# Side chain choices in a minibinder for a Suillus DUF6699 protein

The target is a DUF6699 domain-containing protein from Suillus: MTYVRYDIRKPAREGIMLTTWQQVYHIPAFVAPTYEILIISKAFPWSMVIRAPAGSVVTCGAIFEGLHEMLHKHIEDSEWAIVALDKTRREAIEKAAKARQEKDKDKRLKRIDWLGDTPMFKGLEKDEEFEKKRHLPGSDTVAETWVVRFGKP

The starting minibinder is: MNNKDEVYGDFDYPPTDEQVKELVEVLEVVKSKVKTERSKKEIDLLIKGLKAGYEISTIQYAMWGFKEFNPEFAEYFDEIAKGFVEVLKK

Predicted structure:
């Protein structure tokens, strides 16, 4: 999945070239049949589960649509209260939010503002060290975990 | 790998012994209020992580994971967050 150019600021059908979207929408995201994954990232604190319908596998389309949906949720006040103490991260998020708000007129912070100026999907990878760090000691078994990366245009 | 694209926060370090004590107290109060074994176990994992010296950001990210997938934990997230803010702003 490393060569799809996708600007996560837009819905997948708009943020990916139309011909690419038609090609990848139905394609299995992984070589091995995969039915459920957990996506985490160093770029943001939220995680998400993608679960394929019965009889099918996780597709590229499901991943892109799920990421867009999750990142376009608003940041809750209690989530913001915690991060606002982190001056470096707060300033980056507020700067991204101002730029986004000029375009969509939504004055609330969105999770996507956490990405700052790196809205481009850069693929999924395995990162066992980061995965172990994200799952506290003694955690129950979790779904197959993948790390999503983002970058600059 | 291009680490230059990642934004690192100010809480990528372990809590002090005093912070551990105070954060654990916040979590123990909430633990006494939750009703499900899942929520009690998730709170215990946060306490164990704090005592093991995991970075503050790691604990915070785990809390957000529990909030996303456990509705009862989500109901108490505001209380936990408020307590964490009071401890960490010192």
């Amino acid at each position: 999945m490393t060569y799809v150019r996708y600007d996560i600021r837009k819905p997948a059908r708009e943020g990916i070239m139309l011909t690419t979207w038609q090609q990848v929408y139905h394609i299995p995201a992984f070589v091995a049949p995969t039915y459920e994954i957990l996506i985490i990232s160093k770029a943001f604190p939220w995680s998400m589960v993608i679960r394929a319908p019965a009889g099918s596998v996780v597709t590229c389309g499901a991943i892109f649509e799920g990421l867009h949906e999750m990142l376009h949720k608003h940041i809750e006040d209690s989530e913001w209260a915690i991060v606002a103490l982190d001056k470096t991260r707060r300033e980056a998020i507020e700067k991204a939010a101002k730029a986004r708000q000029e375009k969509d007129k939504d004055k609330r912070l969105k999770r996507i503002d956490w990405l700052g100026d790196t809205p481009m999907f850069k693929g999924l990878e395995k990162d066992e060290e980061f995965e172990k760090k994200r799952h506290l000691p003694g955690s129950d078994t979790v779904a197959e975990t993948w790390v999503v990366r983002f970058g600059k245009p | 790998m291009n680490n230059k694209d990642e934004v690192y926060g100010d809480f990528d370090y372990p809590p002090t012994d005093e912070q551990v004590k105070e954060l654990v107290e916040v979590l123990e109060v909430v633990k006494s209020k939750v009703k499900t074994e899942r929520s009690k176990k998730e709170i215990d994992l946060l306490i164990k992580g704090l005592k093991a010296g995991y970075e503050i950001s790691t604990i915070q990210y785990a809390m957000w994971g529990f909030k996303e997938f456990n509705p009862e934990f989500a109901e108490y997230f505001d209380e936990i967050a408020k307590g964490f803010v009071e401890v960490l702003k010192k």

Every structure and outcome here is a computer prediction, and none has been tested by experiment.

## The binder's N-terminus and the surfaces around target I82 and K133

We begin with M to Q at binder position 1, a loop residue with no lasting hold on the target. The mutant ranks about level with the starting design, which remains our reference, the best design so far. Glutamine makes no steady contact either.

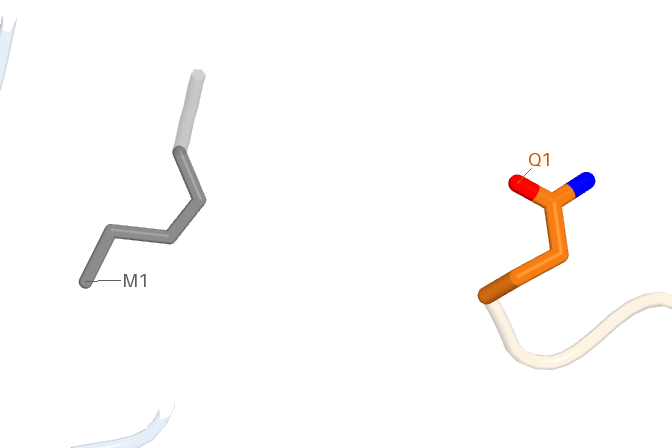
M to Q at position 1, with the old binder overlaid on the new pose, the old side chain gray and the new orange; target residues, blue in other close-ups, are too distant to appear. In every panel, a dashed line is a polar contact in that particular model; only those that persist from model to model count as bonds in the text.

Next comes Q to L at position 60, in helix 3, where glutamine rests against target I82. This mutant ranks far higher and becomes the reference. Leucine meets the same I82, and binder W64 now joins it. The likely lesson is that a hydrophobic target residue prefers a hydrocarbon neighbor to an amide, which is costly to remove from water.

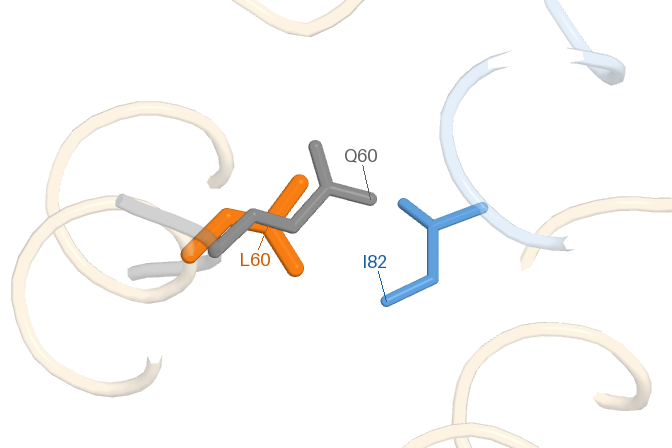
Q to L at position 60, beside target I82.

Now take two replacements together: E to K at position 6 and V to I at position 85. Loop residue E6 grazes target K42, while V85, in helix 4, lies against target A81 and I82. The pair underperforms in silico and is dropped. I85 adds target L85 and K6 brushes target K42 and R89, but binder V7 loses its packing against R89. We cannot tell which replacement is responsible.

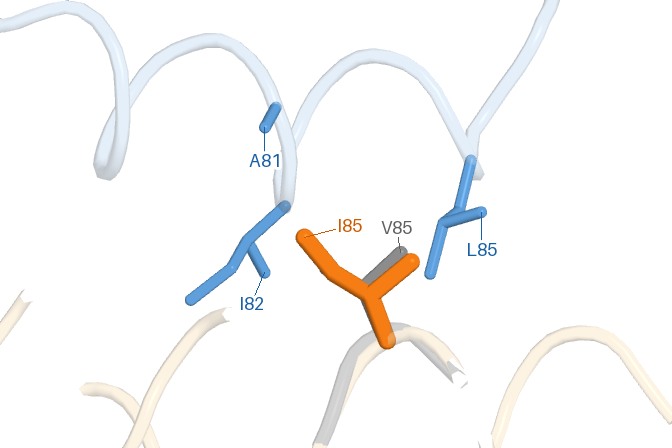
V to I at position 85, with target A81, I82 and L85.

What about T to E at position 58, where helix 3 leans on target K133? Predicted affinity is about the same, so threonine stays. Glutamate adds a salt bridge to K133, but the cost of shedding water may offset that attraction.

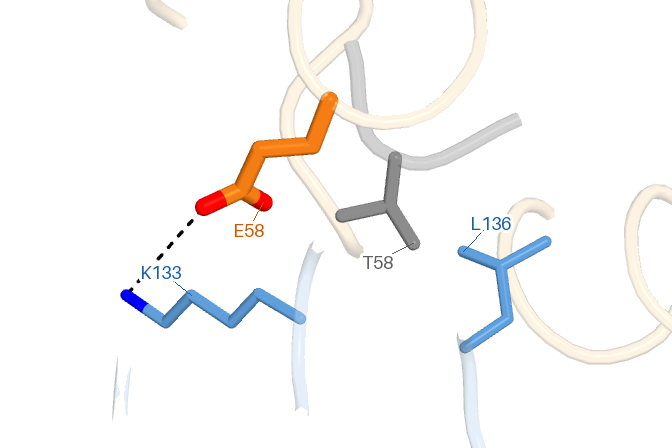
T to E at position 58, with target K133 and L136.

## Along the target helix at S78 and E79

In helix 4, we try A to K at position 81, where alanine sits against target S78 and I82. The mutant ranks lower, and we keep alanine. Lysine reaches target A81 as well, but the binder shifts: its W64 leaves target I82, and its D78 loses a hydrogen bond to target S78. There is probably too little room for a long side chain.

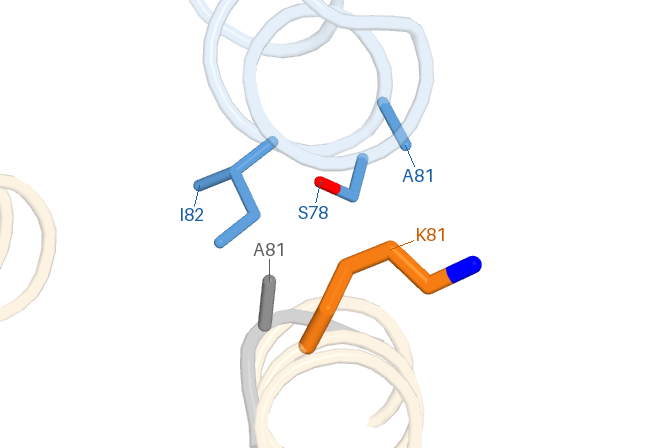
A to K at binder position 81, with target S78, A81 and I82.

The next mutant combines W to F at position 64 with D to P at position 78. W64 touches target P45, W46, E79 and I82, and hydrogen bonds to E79. D78 hydrogen bonds to target S78 but lies near the negative charge of target E76. Predicted affinity increases, and both replacements enter the reference. F64 retains target P45, W46 and E79, and P78 rests on target S78, with both hydrogen bonds gone. The smaller ring may fit better, or removing aspartate may ease repulsion; neither replacement is tested alone.

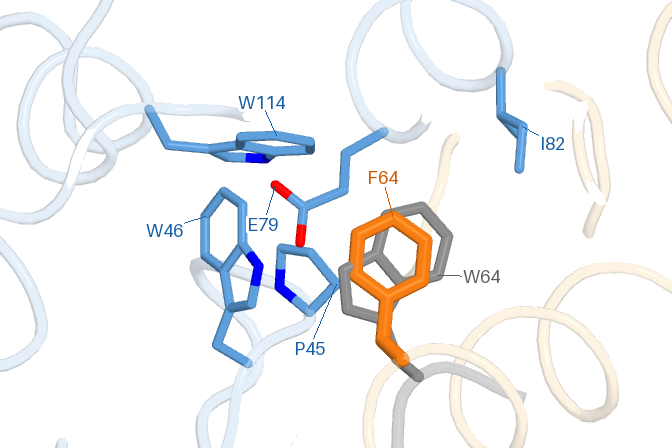
W to F at position 64, among target P45, W46, E79, I82 and W114.

## The binder's loops and helix 3

Consider Y to M at position 54, a loop residue lying on target P137. The ranking hardly moves, and tyrosine stays. Methionine touches both L136 and P137 on the target, which suggests that an aromatic ring is optional here.

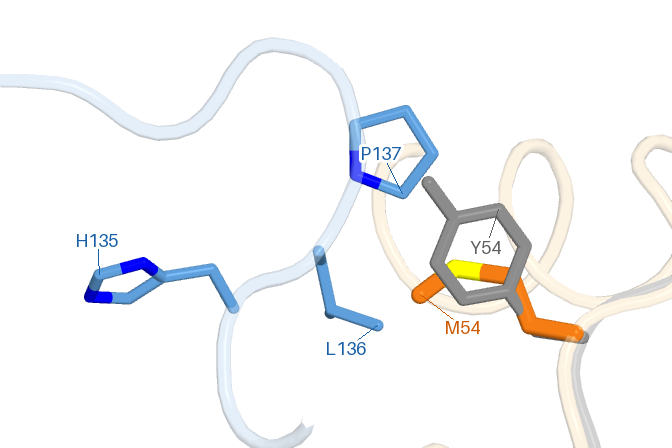
Y to M at position 54, with target H135, L136 and P137.

Then we have F to V at position 69, where the ring covers target L38, S47, M48 and V49. The mutant performs much like the reference in silico and is not adopted. Valine has no persistent target contact, so this broad patch of packing seems to contribute less than its size suggests.

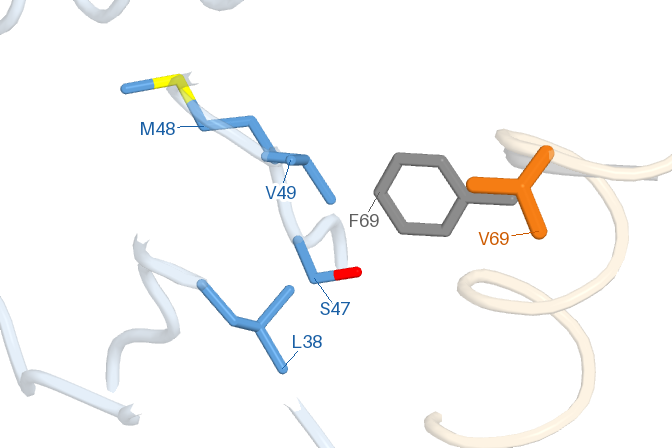
F to V at position 69, with target L38, S47, M48 and V49.

Another pair is F to L at position 11 and K to E at position 48. Loop residue F11 touches target L85, while K48, in helix 2, has no regular target partner. Predicted affinity barely changes, and the reference stands. Leucine still meets L85, so either hydrophobic side chain appears adequate.

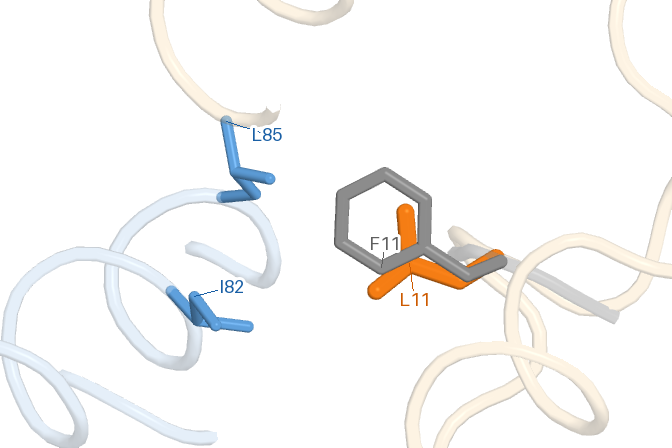
F to L at position 11, with target I82 and L85.

With I to L at position 59, we change a residue that only skims target L136. The two designs rank about equally, so isoleucine remains. Leucine's contact is just as light, which probably explains why the branching matters little.

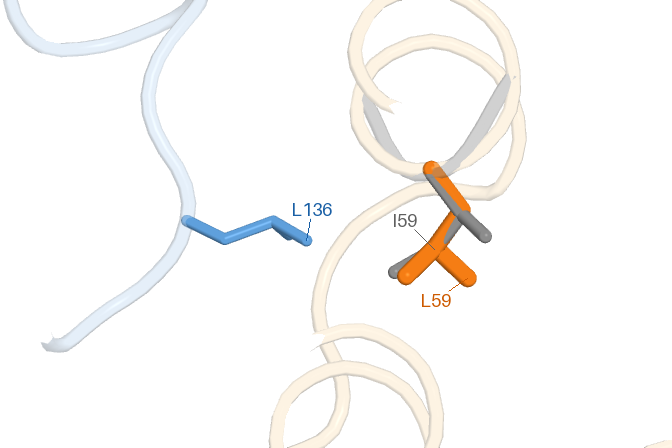
I to L at position 59, near target L136.

Further along helix 3 is E to F at position 68, where glutamate forms a salt bridge with target R111. This mutant is expected to be a weaker binder and is set aside. Phenylalanine finds target S47, M48 and V49, but the salt bridge disappears and binder Y61 loses target P45. The new packing apparently fails to repay those losses.

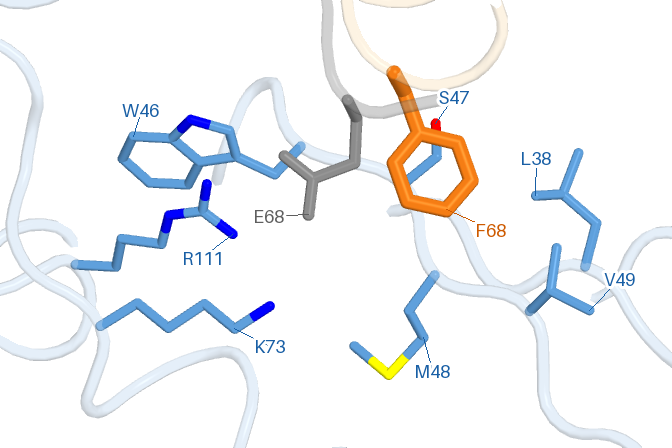
E to F at position 68, with target residues including S47, M48, V49 and R111.

Now try A to S at position 62, where alanine sits against target L136. The mutant outperforms the reference in silico and takes its place. Serine keeps that contact, binder T58 and I59 also settle against L136, and binder E55 gains a salt bridge to target K133. The hydroxyl shows no hydrogen bond to the target, so the benefit may come indirectly, through a closer fit of its neighbors.

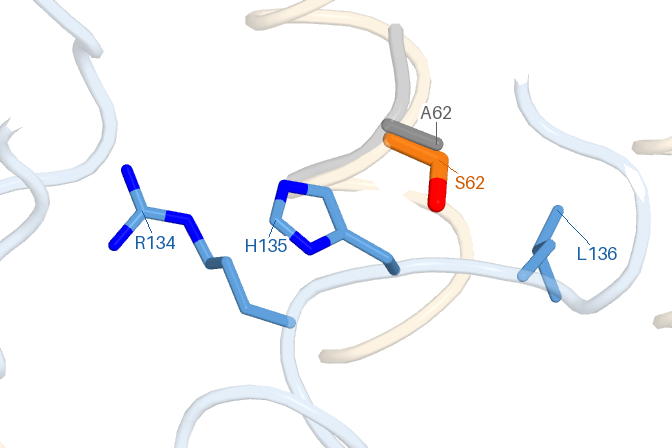
A to S at position 62, with target R134, H135 and L136.

Back in the N-terminal loop, we make Y to F at position 8, where tyrosine has no stable contact with the target. This one is expected to be a stronger binder, and we carry it forward. Phenylalanine nestles against target P45 and I82, while binder E6 gains contacts with target K42, R89 and F130. Losing the hydroxyl plausibly lets the ring occupy a nonpolar site and draw the loop in.

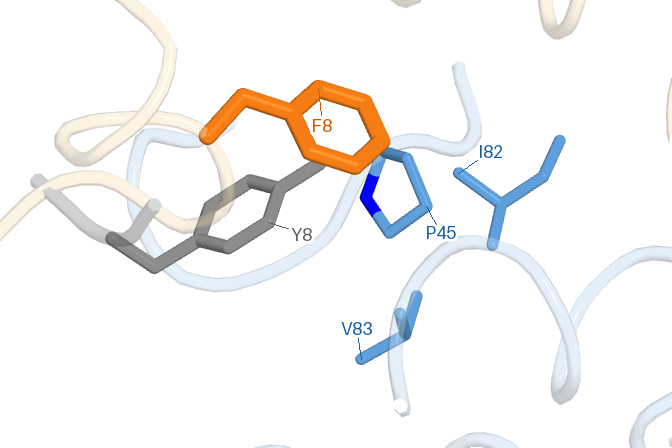
Y to F at position 8, with the old binder overlaid on the new pose, beside target P45, I82 and V83.

The same exchange follows in helix 3: Y to F at position 61, where tyrosine contacts target P45, F130, K133 and R134. Predicted affinity holds roughly steady, and the reference keeps tyrosine. Phenylalanine retains all those partners except P45, suggesting that the ring does most of the work.

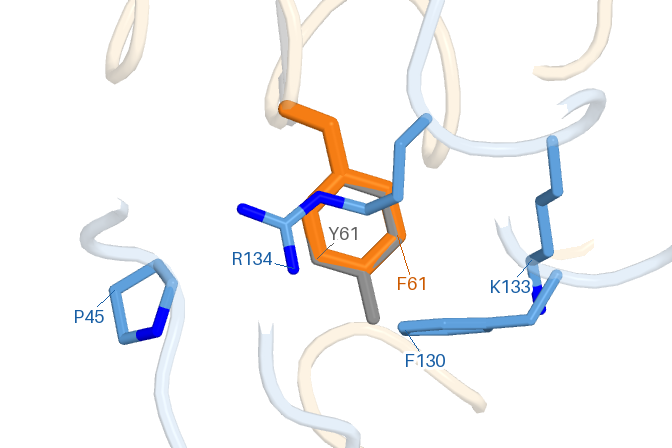
Y to F at position 61, with target P45, F130, K133 and R134.

## The edges at target L85 and G138

At the end of helix 4, K to R at position 89 changes a lysine that is just within reach of target L85. The mutant ranks alongside the reference and is not kept. Arginine offers the same charge and the same glancing contact, so the target probably sees little difference.

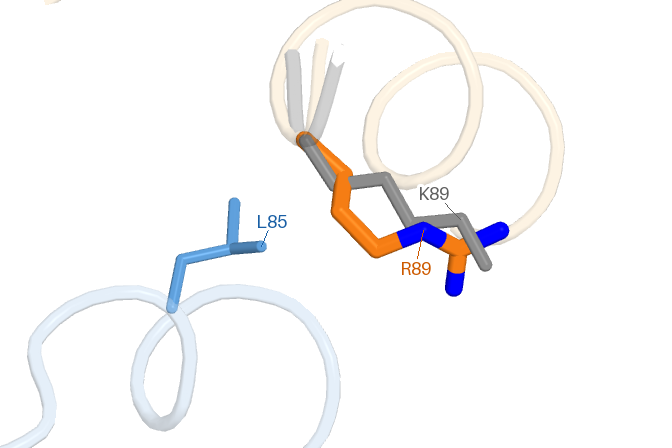
K to R at binder position 89, near target L85.

In helix 2, we have L to I at position 45, where leucine lies against target G138. There is no clear change in silico, and leucine stays. Isoleucine touches target L136 too, but that added contact brings no evident advantage.

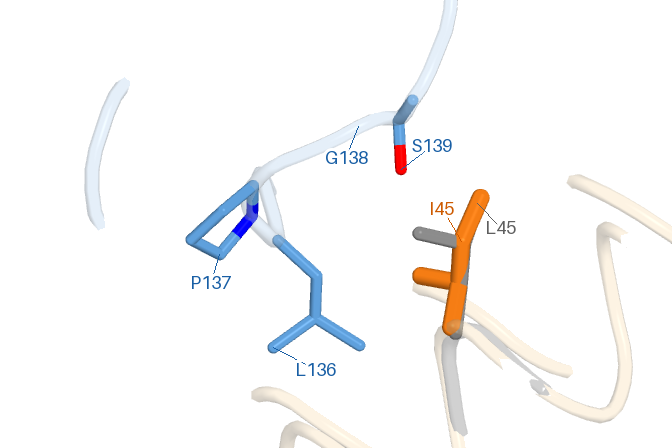
L to I at position 45, with target L136, P137, G138 and S139.

## The interface as a whole

The best design overall ranks far higher than the start and carries F8, L60, S62, F64 and P78: MNNKDEVFGDFDYPPTDEQVKELVEVLEVVKSKVKTERSKKEIDLLIKGLKAGYEISTILYSMFGFKEFNPEFAEYFPEIAKGFVEVLKK

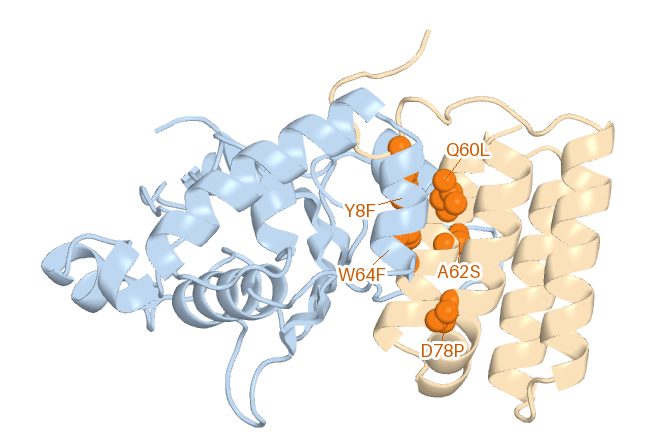
The final complex, with the target pale blue, the binder pale orange and side chains that differ from the start as orange spheres.

So what does this target want? The predictions favor hydrophobic side chains around target P45 and I82: leucine at binder position 60 above all, and phenylalanine at 8. They also favor F64 and P78, taken as a pair. Small residues suit the close approaches, with serine preferred to alanine at 62, beside target L136, and alanine preferred to lysine at 81, beside target S78 and I82.

Around that center, the modelled interface keeps an aromatic ring at binder position 61 and a salt bridge from binder E68 to target R111. Binder K67 pairs with target E76 and E79, though it is never varied. Binder positions 11, 45, 54, 59 and 69 tolerate the hydrophobic alternatives tried. The predictions argue against an amide at 60, a long charged side chain at 81, trading the charge at 68 for a ring, and combining K6 with I85.